Scientist: The target is very short patch repair endonuclease: MIDTLSPEQRSERMARIRGRDTKPELSIRKALHARGFRYRLHDKRLPGKPDLVFPSRRKIVFVHGCFWHMHGDACALARMPKSNLDFWRAKLEGNRTRDAMKLEQLGAMGWKVLVVWECELRDMESVLTRLMTFLNEDAGEMK

The starting minibinder is: QESLREDAAELLRAIAQDDANNPPNSVREFLDHNGMSDASEEALAQIAMAAMVVAEERGYDLGEDADEEIEISEEAVDDLLARIRELLEEDQ

This is the structural model for those sequences.
């Protein structure tokens, strides 16, 4: 049998096609929630619809796909396709520009932001250490 | 058949509304679920580009400003599936 999924499981699969509730994102969310952190998801009222919003801490976490957000030439998950480079470069560079603008907007609004890249999740302990440090930093580190 | 078409519409919608965090991976999920796996990384990228082109040609919203779910036409699904089949055939 090719499709053994229930209607509910199929709905979850379709959500993953849309880029919601990805395994990396869910892993981070579960680990943080288990450690007592509480957050809002995909807040549409903020620039960039941030993946995780911590209102009481005034902090935001983005989980970026390395290809779509152009992590960089050194990242295997961000490798450019072999063909149609003009199309892909224009599209991905546009995304990078919009990401930078949204980070500036959020900073101007008083938010502190951390970006976690898809490729970094291979070392979840390191990512969680960075997240815990970031979330526990005092607001007095703002300049 | 109906599941395939629903998944294809969802792929188009995700890409058109900028909800796909990694369009080639969204394509991989679509292909795996529908038994069309074994695509090379290059084919995944080409299919993602085809989906973007299909959406752009029909004026579907491609930015964050779109709050409502867009309606994907049956013709757009047909076009996307035809392009996917062609690209997978070339990948072999």
């Amino acid at each position: 049998m090719i499709d053994t999924l229930s209607p509910e499981q199929r709905s979850e699969r379709m959500a993953r096609i849309r880029g919601r509730d990805t395994k990396p994102e869910l892993s981070i969310r579960k680990a943080l929630h288990a450690r007592g952190f509480r957050y809002r998801l995909h807040d549409k009222r903020l620039p960039g619809k941030p993946d995780l919003v911590f209102p009481s801490r005034r902090k935001i976490v983005f989980v970026h796909g390395c290809f779509w957000h152009m992590h960089g030439d050194a990242c295997a998950l961000a490798r450019m396709p072999k063909s149609n480079l003009d199309f892909w470069r224009a599209k991905l560079e546009g995304n990078r520009t919009r990401d930078a603008m949204k980070l500036e907007q959020l900073g101007a609004m008083g938010w502190k932001v951390l970006v976690v890249w898809e490729c970094e999740l291979r070392d979840m302990e390191s990512v969680l250490t960075r997240l815990m440090t970031f979330l526990n930093e005092d607001a007095g580190e703002m300049k | 058949q109906e599941s395939l078409r629903e998944d294809a519409a969802e792929l188009l919608r995700a890409i058109a509304q900028d909800d796909a965090n990694n369009p080639p991976n969204s394509v991989r999920e679509f292909l795996d679920h529908n038994g069309m796996s074994d695509a090379s990384e290059e084919a995944l990228a080409q299919i993602a580009m085809a989906a973007m082109v299909v959406a752009e040609e029909r004026g579907y919203d491609l930015g964050e400003d779109a709050d409502e779910e867009i309606e994907i036409s049956e013709e757009a699904v047909d076009d996307l599936l035809a392009r996917i089949r062609e690209l997978l055939e070339e990948d072999q």

Colleague: All structures and effects of sequence changes here are computed predictions, not measurements.

Scientist: The first candidate changes the binder's L to V at position 11, M to R at 52 and E to P at 69. What happens?

Colleague: L11 rests on target I17, M52 lies against target W68, F87, W88 and K91, and E69 has no stable contact. Predicted binding is greatly reduced, and the binder cannot be placed reliably. Arginine probably suits that aromatic, lysine-edged patch poorly, though the other changes may contribute.

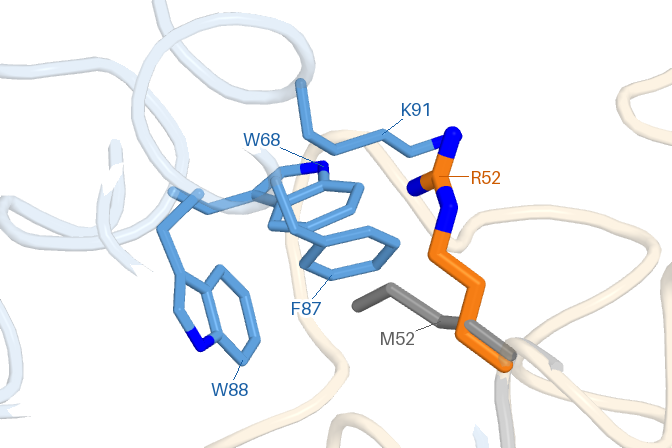
M to R at position 52, with the old side chain gray, the new one orange, and target W68, F87, W88 and K91 blue. In every panel, a dashed line is a polar contact in that particular model; the text follows the consensus of the predictions, so the two can differ.

Scientist: What about E to A at position 64?

Colleague: This loop glutamate forms a salt bridge with target K102 and a backbone hydrogen bond to target K49. The change is expected to hurt. No dependable binding arrangement emerges, perhaps because alanine cannot keep the charge pair.

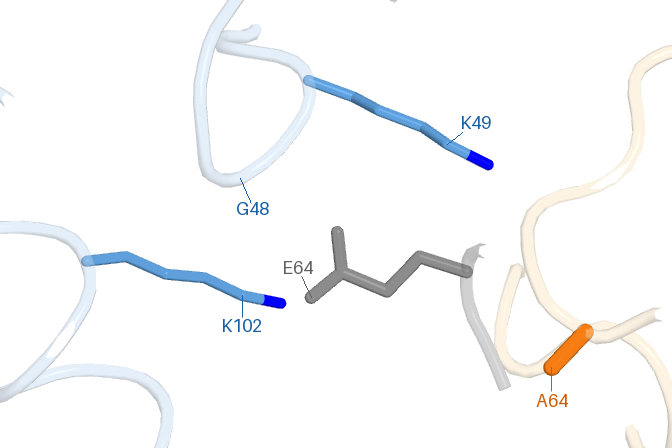
E to A at position 64, near target K49 and K102.

Scientist: And A to V at position 20?

Colleague: This loop alanine grazes target R18 and W68. Predicted binding is improved, making this the working design. Valine also brushes target I17, the binder shifts, and its N21 gains a backbone hydrogen bond with target R18. The branched side chain may help by settling the loop.

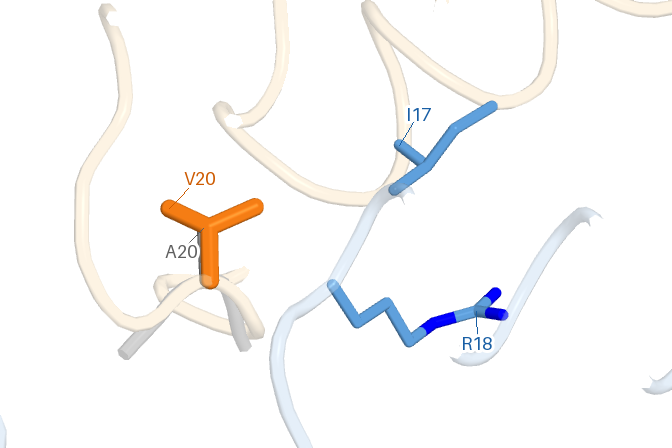
A to V at position 20, beside target I17 and R18.

Scientist: Next, P to L at position 24, S to P at 26 and A to R at 45?

Colleague: P24 touches target F67 and W88, S26 hydrogen-bonds to target I17's backbone, and A45 meets target P81 and W88. Predicted binding is sharply reduced, with no convincing placement. Proline may disrupt helix 2, or arginine may fit the nonpolar surface badly.

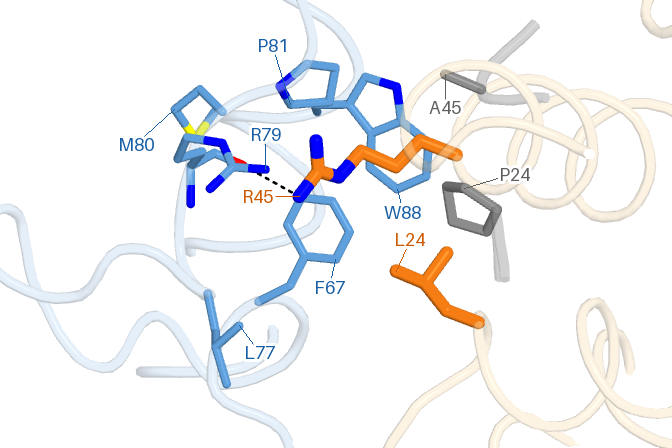
A to R at position 45 and P to L at 24, near target F67, P81 and W88.

Scientist: How about P to Y at position 23, S to T at 26 and E to R at 42?

Colleague: P23 sits against target F67 and W68, S26 bonds to target I17, and E42 hydrogen-bonds to target K82 and S83. These changes are expected to hurt badly, and the binder's position becomes uncertain. One possible cause is that arginine cannot accept hydrogen bonds as glutamate does.

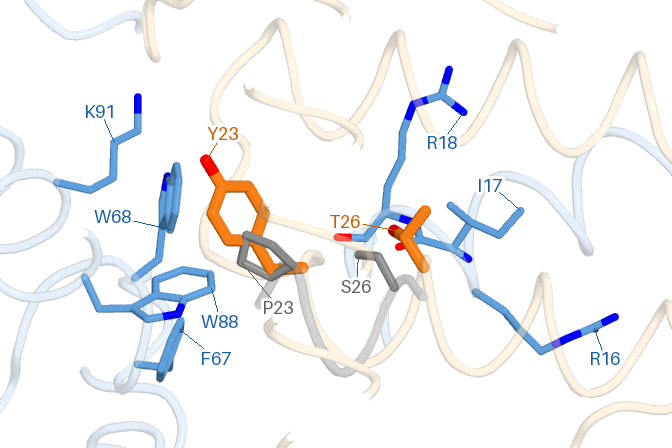
P to Y at position 23 and S to T at 26, near target I17, F67 and W68.

Scientist: Then E to M at position 2, E to I at 10 and D to S at 19?

Colleague: The glutamates touch target M1 and M14 respectively, while D19 pairs with target R18 and R20. Predicted binding is much reduced, leaving no trustworthy complex. Losing the loop's salt bridges could explain it, but that change is not isolated.

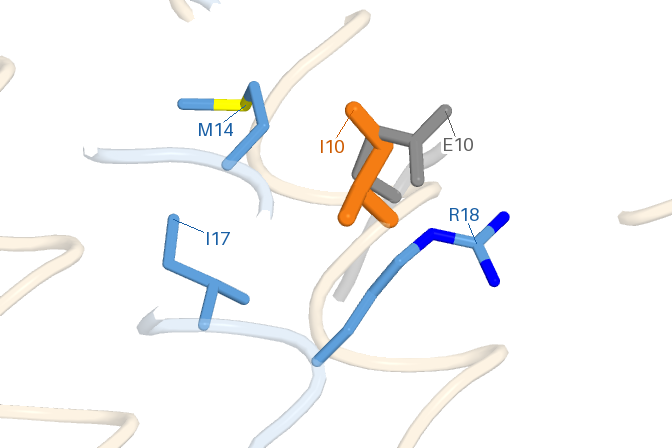
E to I at position 10, beside target M14, I17 and R18.

Scientist: What does H to R at position 33 do?

Colleague: This helix 2 histidine leans on target R13. Predicted binding is reduced. Arginine reaches target I17 and bonds to R13's backbone, but repulsion from target R13 and R16 probably outweighs those contacts.

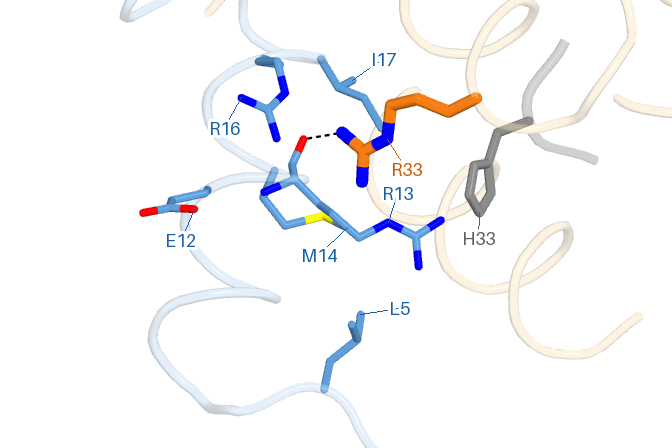
H to R at position 33, near target R13, R16 and I17.

Scientist: And E to I at position 2, E to Y at 42 and E to Q at 64?

Colleague: E2 touches target M1, E42 bonds to target K82 and S83, and E64 holds target K49 and K102. Predicted binding is greatly reduced. In the shifted complex, isoleucine skims target I2, tyrosine rests on target P81, and glutamine has no lasting partner. The lost polar contacts probably matter.

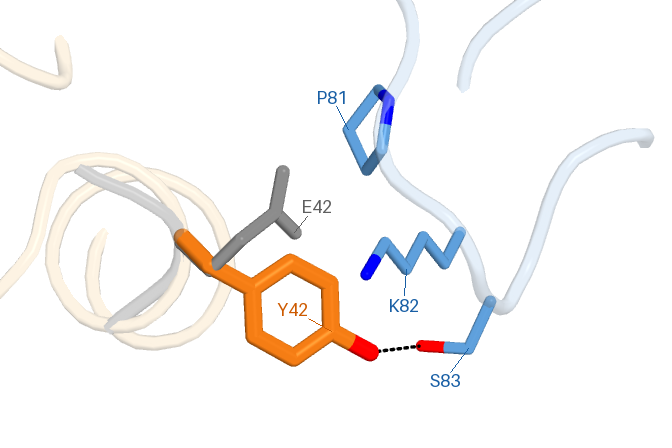
E to Y at position 42, beside target P81, K82 and S83.

Scientist: What of F to V at position 30, H to D at 33 and M to F at 52?

Colleague: F30 grazes target I17, H33 touches target R13, and M52 covers the aromatic patch. Together the changes are expected to help, and all enter the working design. Valine settles against target I17, aspartate forms salt bridges with target R13 and R16, and phenylalanine meets target W68, F87 and K91. Charge matching would fit arginine's earlier result at 33, although no single change can take the credit.

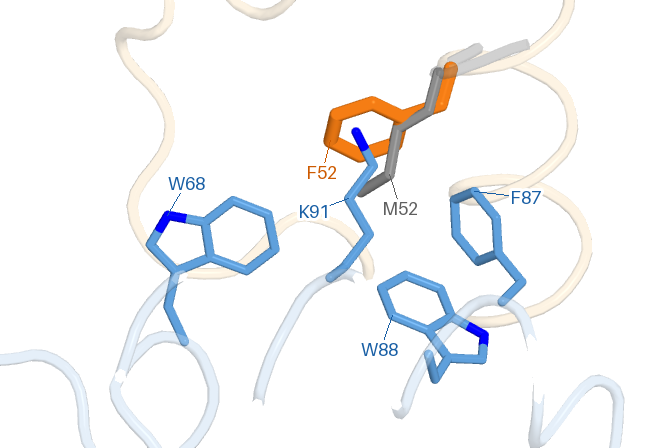
M to F at position 52, among target W68, F87, W88 and K91.

Scientist: Now A to Y at position 14, P to W at 23 and D to Y at 33?

Colleague: A14 contacts target R18, P23 meets target F67 and W68, and D33 pairs with target R13 and R16. Predicted binding is strongly reduced, with no reliable placement. Removing the acid and crowding the interface with large rings are both plausible causes.

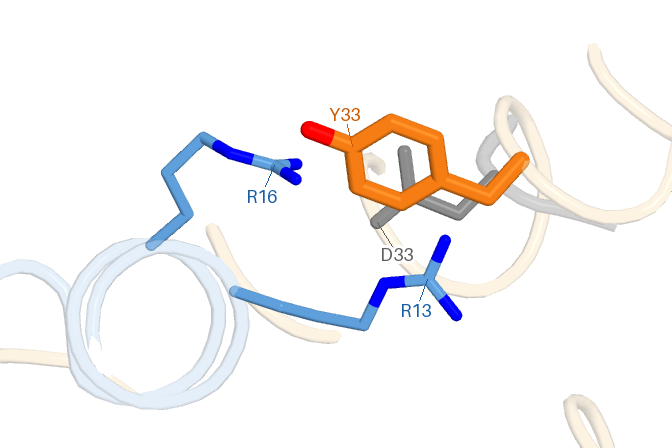
D to Y at position 33, near target R13 and R16.

Scientist: How do V to W at position 30, A to F at 45 and E to Y at 64 fare?

Colleague: V30 touches target I17, A45 meets target P81 and W88, and E64 now only brushes target K49. The combination is expected to hurt greatly. The binder moves: tryptophan lands on target M14, phenylalanine meets target F67, R79 and P81, and tyrosine finds no stable partner. Bulk at 30 may push the binder out of register.

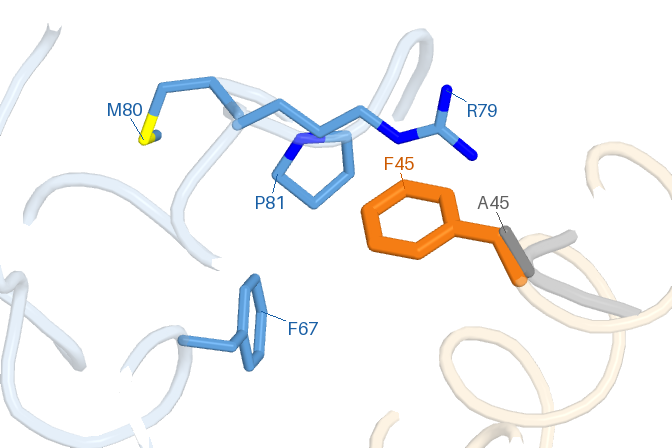
A to F at position 45, beside target F67, R79 and P81.

Scientist: And S to E at position 3?

Colleague: This helix 1 serine hydrogen-bonds to target R13. Predicted binding is essentially unchanged, so serine stays. Glutamate touches target L5 instead, suggesting that the original bond is replaceable.

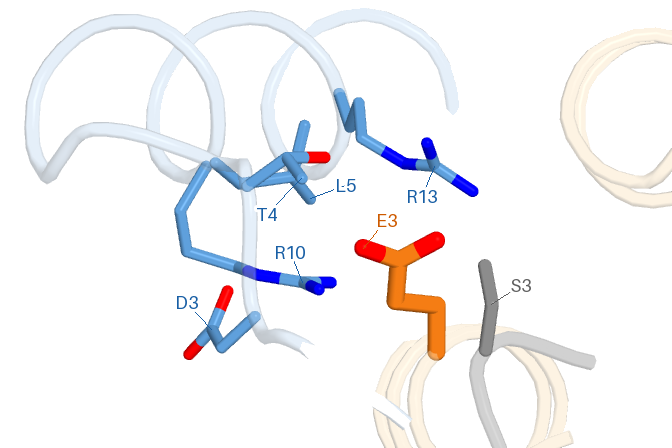
S to E at position 3, near target L5, R10 and R13.

Scientist: What about L to T at position 11, D to L at 19 and E to V at 42?

Colleague: L11 lies on target I17, D19 pairs with target R18 and R20, and E42 bonds to target K82 and S83. Predicted binding is severely reduced, and no clear arrangement emerges. Nonpolar side chains cannot replace either acid's polar interactions, which may be the reason.

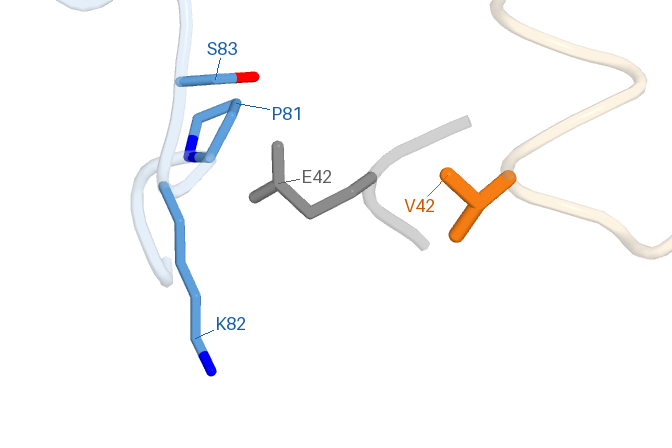
E to V at position 42, beside target P81, K82 and S83.

Scientist: Next, D to Q at position 18, S to A at 26 and A to W at 45?

Colleague: D18 has no regular partner, S26 bonds to target I17, and A45 touches target P81 and W88. Predicted binding is improved, and this candidate becomes the working design. Glutamine rests on target W68 and hydrogen-bonds to target N95, while tryptophan spans target F67, P81 and W88. These gains may outweigh the lost serine bond, though their shares cannot be separated.

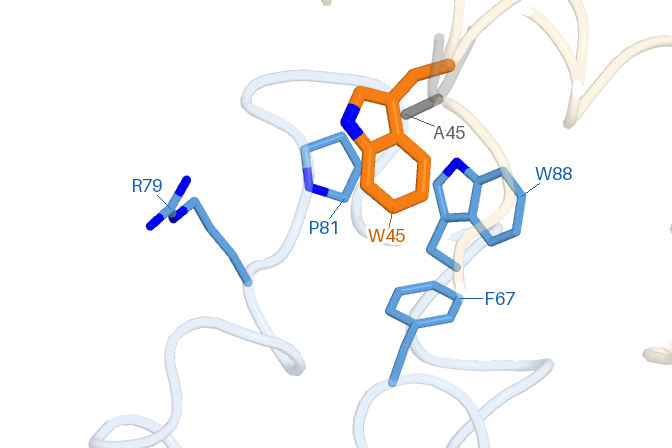
A to W at position 45, among target F67, P81 and W88.

Scientist: And E to D at position 74?

Colleague: This helix 4 glutamate makes no consistent target contact. Predicted binding is about the same, so the change is not kept. Aspartate makes none either, which probably explains the indifference.

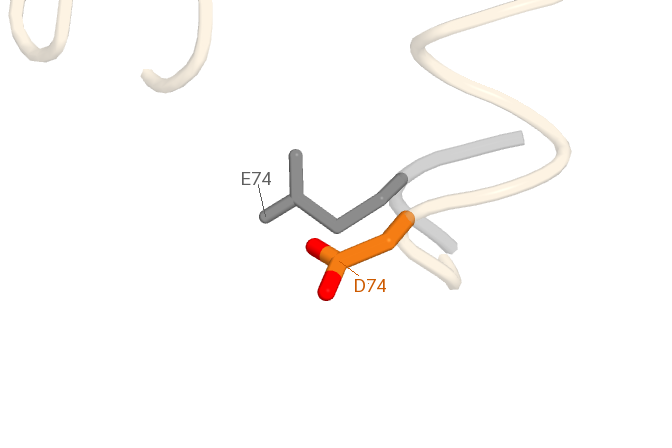
E to D at position 74, with no target residue close enough to draw.

Scientist: Suppose that change comes with A to L at position 14 and M to Y at 49?

Colleague: A14 skims target I17, and M49 in helix 3 touches target N84, F87 and W88. Predicted binding is effectively unchanged, and the working design stands. Leucine reaches target M14 and tyrosine keeps methionine's partners, so position 49 appears to accept either large side chain.

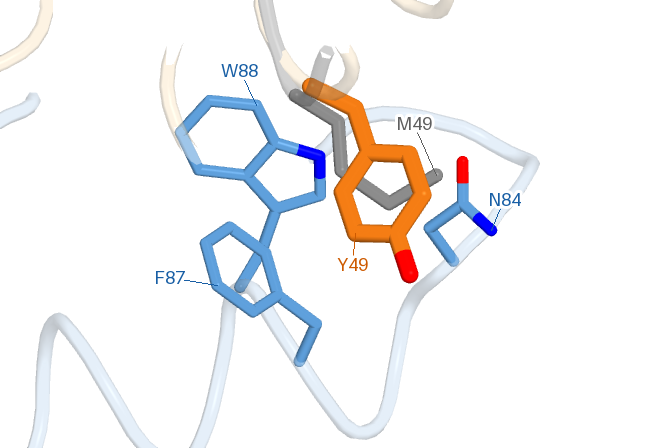
M to Y at position 49, beside target N84, F87 and W88.

Scientist: Then L to I at position 11, P to S at 23 and E to P at 29?

Colleague: L11 grazes target I17, P23 nestles among target F67, W68 and W88, and E29 forms a salt bridge with target R16. This is expected to hurt substantially, leaving the binder's placement unresolved. Serine may cover the rings poorly, while proline at 29 removes a charge and could distort helix 2.

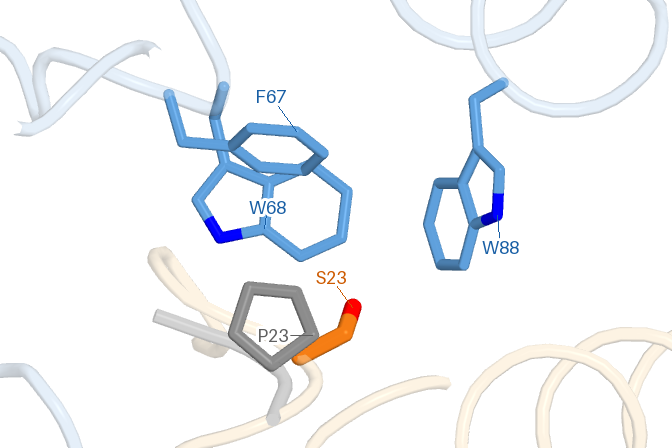
P to S at position 23, among target F67, W68 and W88.

Scientist: How about E to Y at position 6, E to W at 10 and D to W at 67?

Colleague: E6 lacks a stable contact, E10 touches target M14, and D67 brushes target K49. Predicted binding is reduced. Tyrosine meets target L5, R10 and R13, W10 covers target M14 and I17, and W67 reaches target K44. However, the binder shifts and its D19 loses a backbone hydrogen bond with target G19, possibly costing more than the rings add.

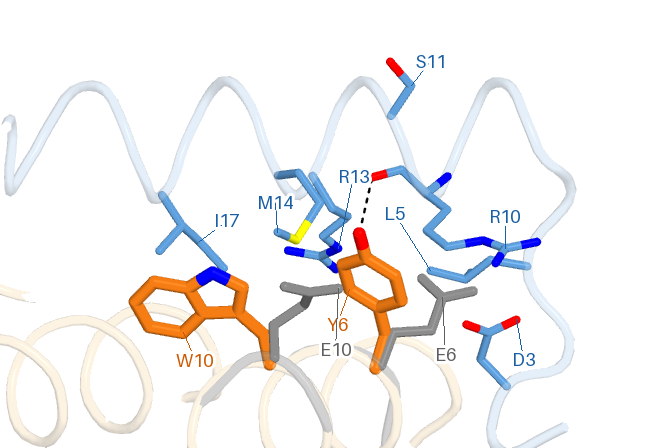
E to Y at position 6 and E to W at 10, near target L5, R10, R13, M14 and I17.

Scientist: And P to L at position 23, W to I at 45 and A to L at 48?

Colleague: All three touch target W88, with P23 also on target F67 and W68, and W45 on target F67 and P81. Predicted binding is greatly reduced. Positions 45 and 48 keep their partners, but L23 retains only target W68. The binder shifts, losing hydrogen bonds to target N95 and G19. Shape seems to matter here as well as hydrophobicity.

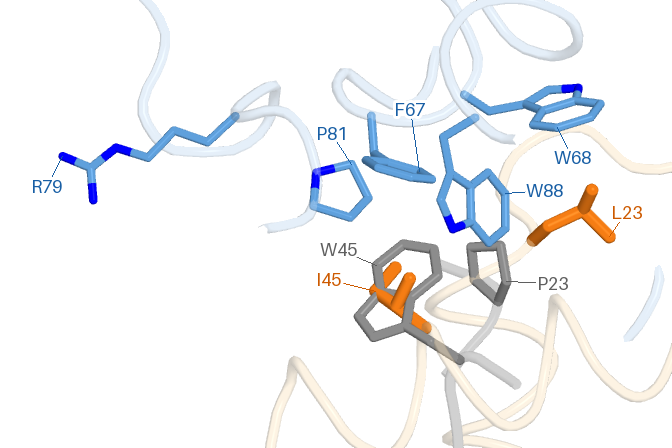
W to I at position 45 and P to L at 23, near target F67, W68, P81 and W88.

Scientist: Which design comes out best overall?

Colleague: The one carrying Q18, V20, A26, V30, D33, W45 and F52. Its predicted binding is greatly improved over the start, and its interface is modelled with confidence: QESLREDAAELLRAIAQQDVNNPPNAVREVLDDNGMSDASEEALWQIAMAAFVVAEERGYDLGEDADEEIEISEEAVDDLLARIRELLEEDQ

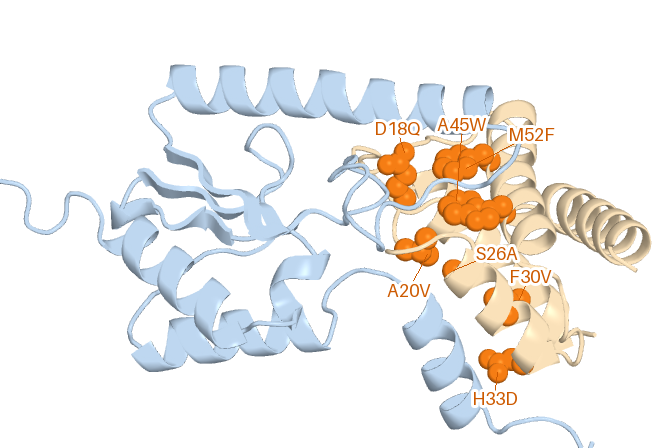
The whole final complex, with the target pale blue, the binder pale orange and side chains that differ from the start as orange spheres.

Scientist: So what does this target want from a binder?

Colleague: The predictions favor a closely fitted nonpolar surface over target F67, W68, P81, F87 and W88. The binder supplies proline at 23, aromatics at 45 and 52, a small alanine at 48, and methionine or tyrosine at 49. Its valines at 20 and 30 cover target I17.

Around that core, they favor acids at binder positions 29 and 33 facing target R16 and R13, and hydrogen bonds from binder Q18, D19, E42 and E64 to target N95, G19, S83 and H69 respectively.

They disfavor positive charge at 33 and trimming E64 to alanine. Replacing binder D19, P23 or E42, or adding proline within helix 2, also looks risky, though that evidence comes only from combined changes. Extra bulk is not expected to help when it displaces existing contacts.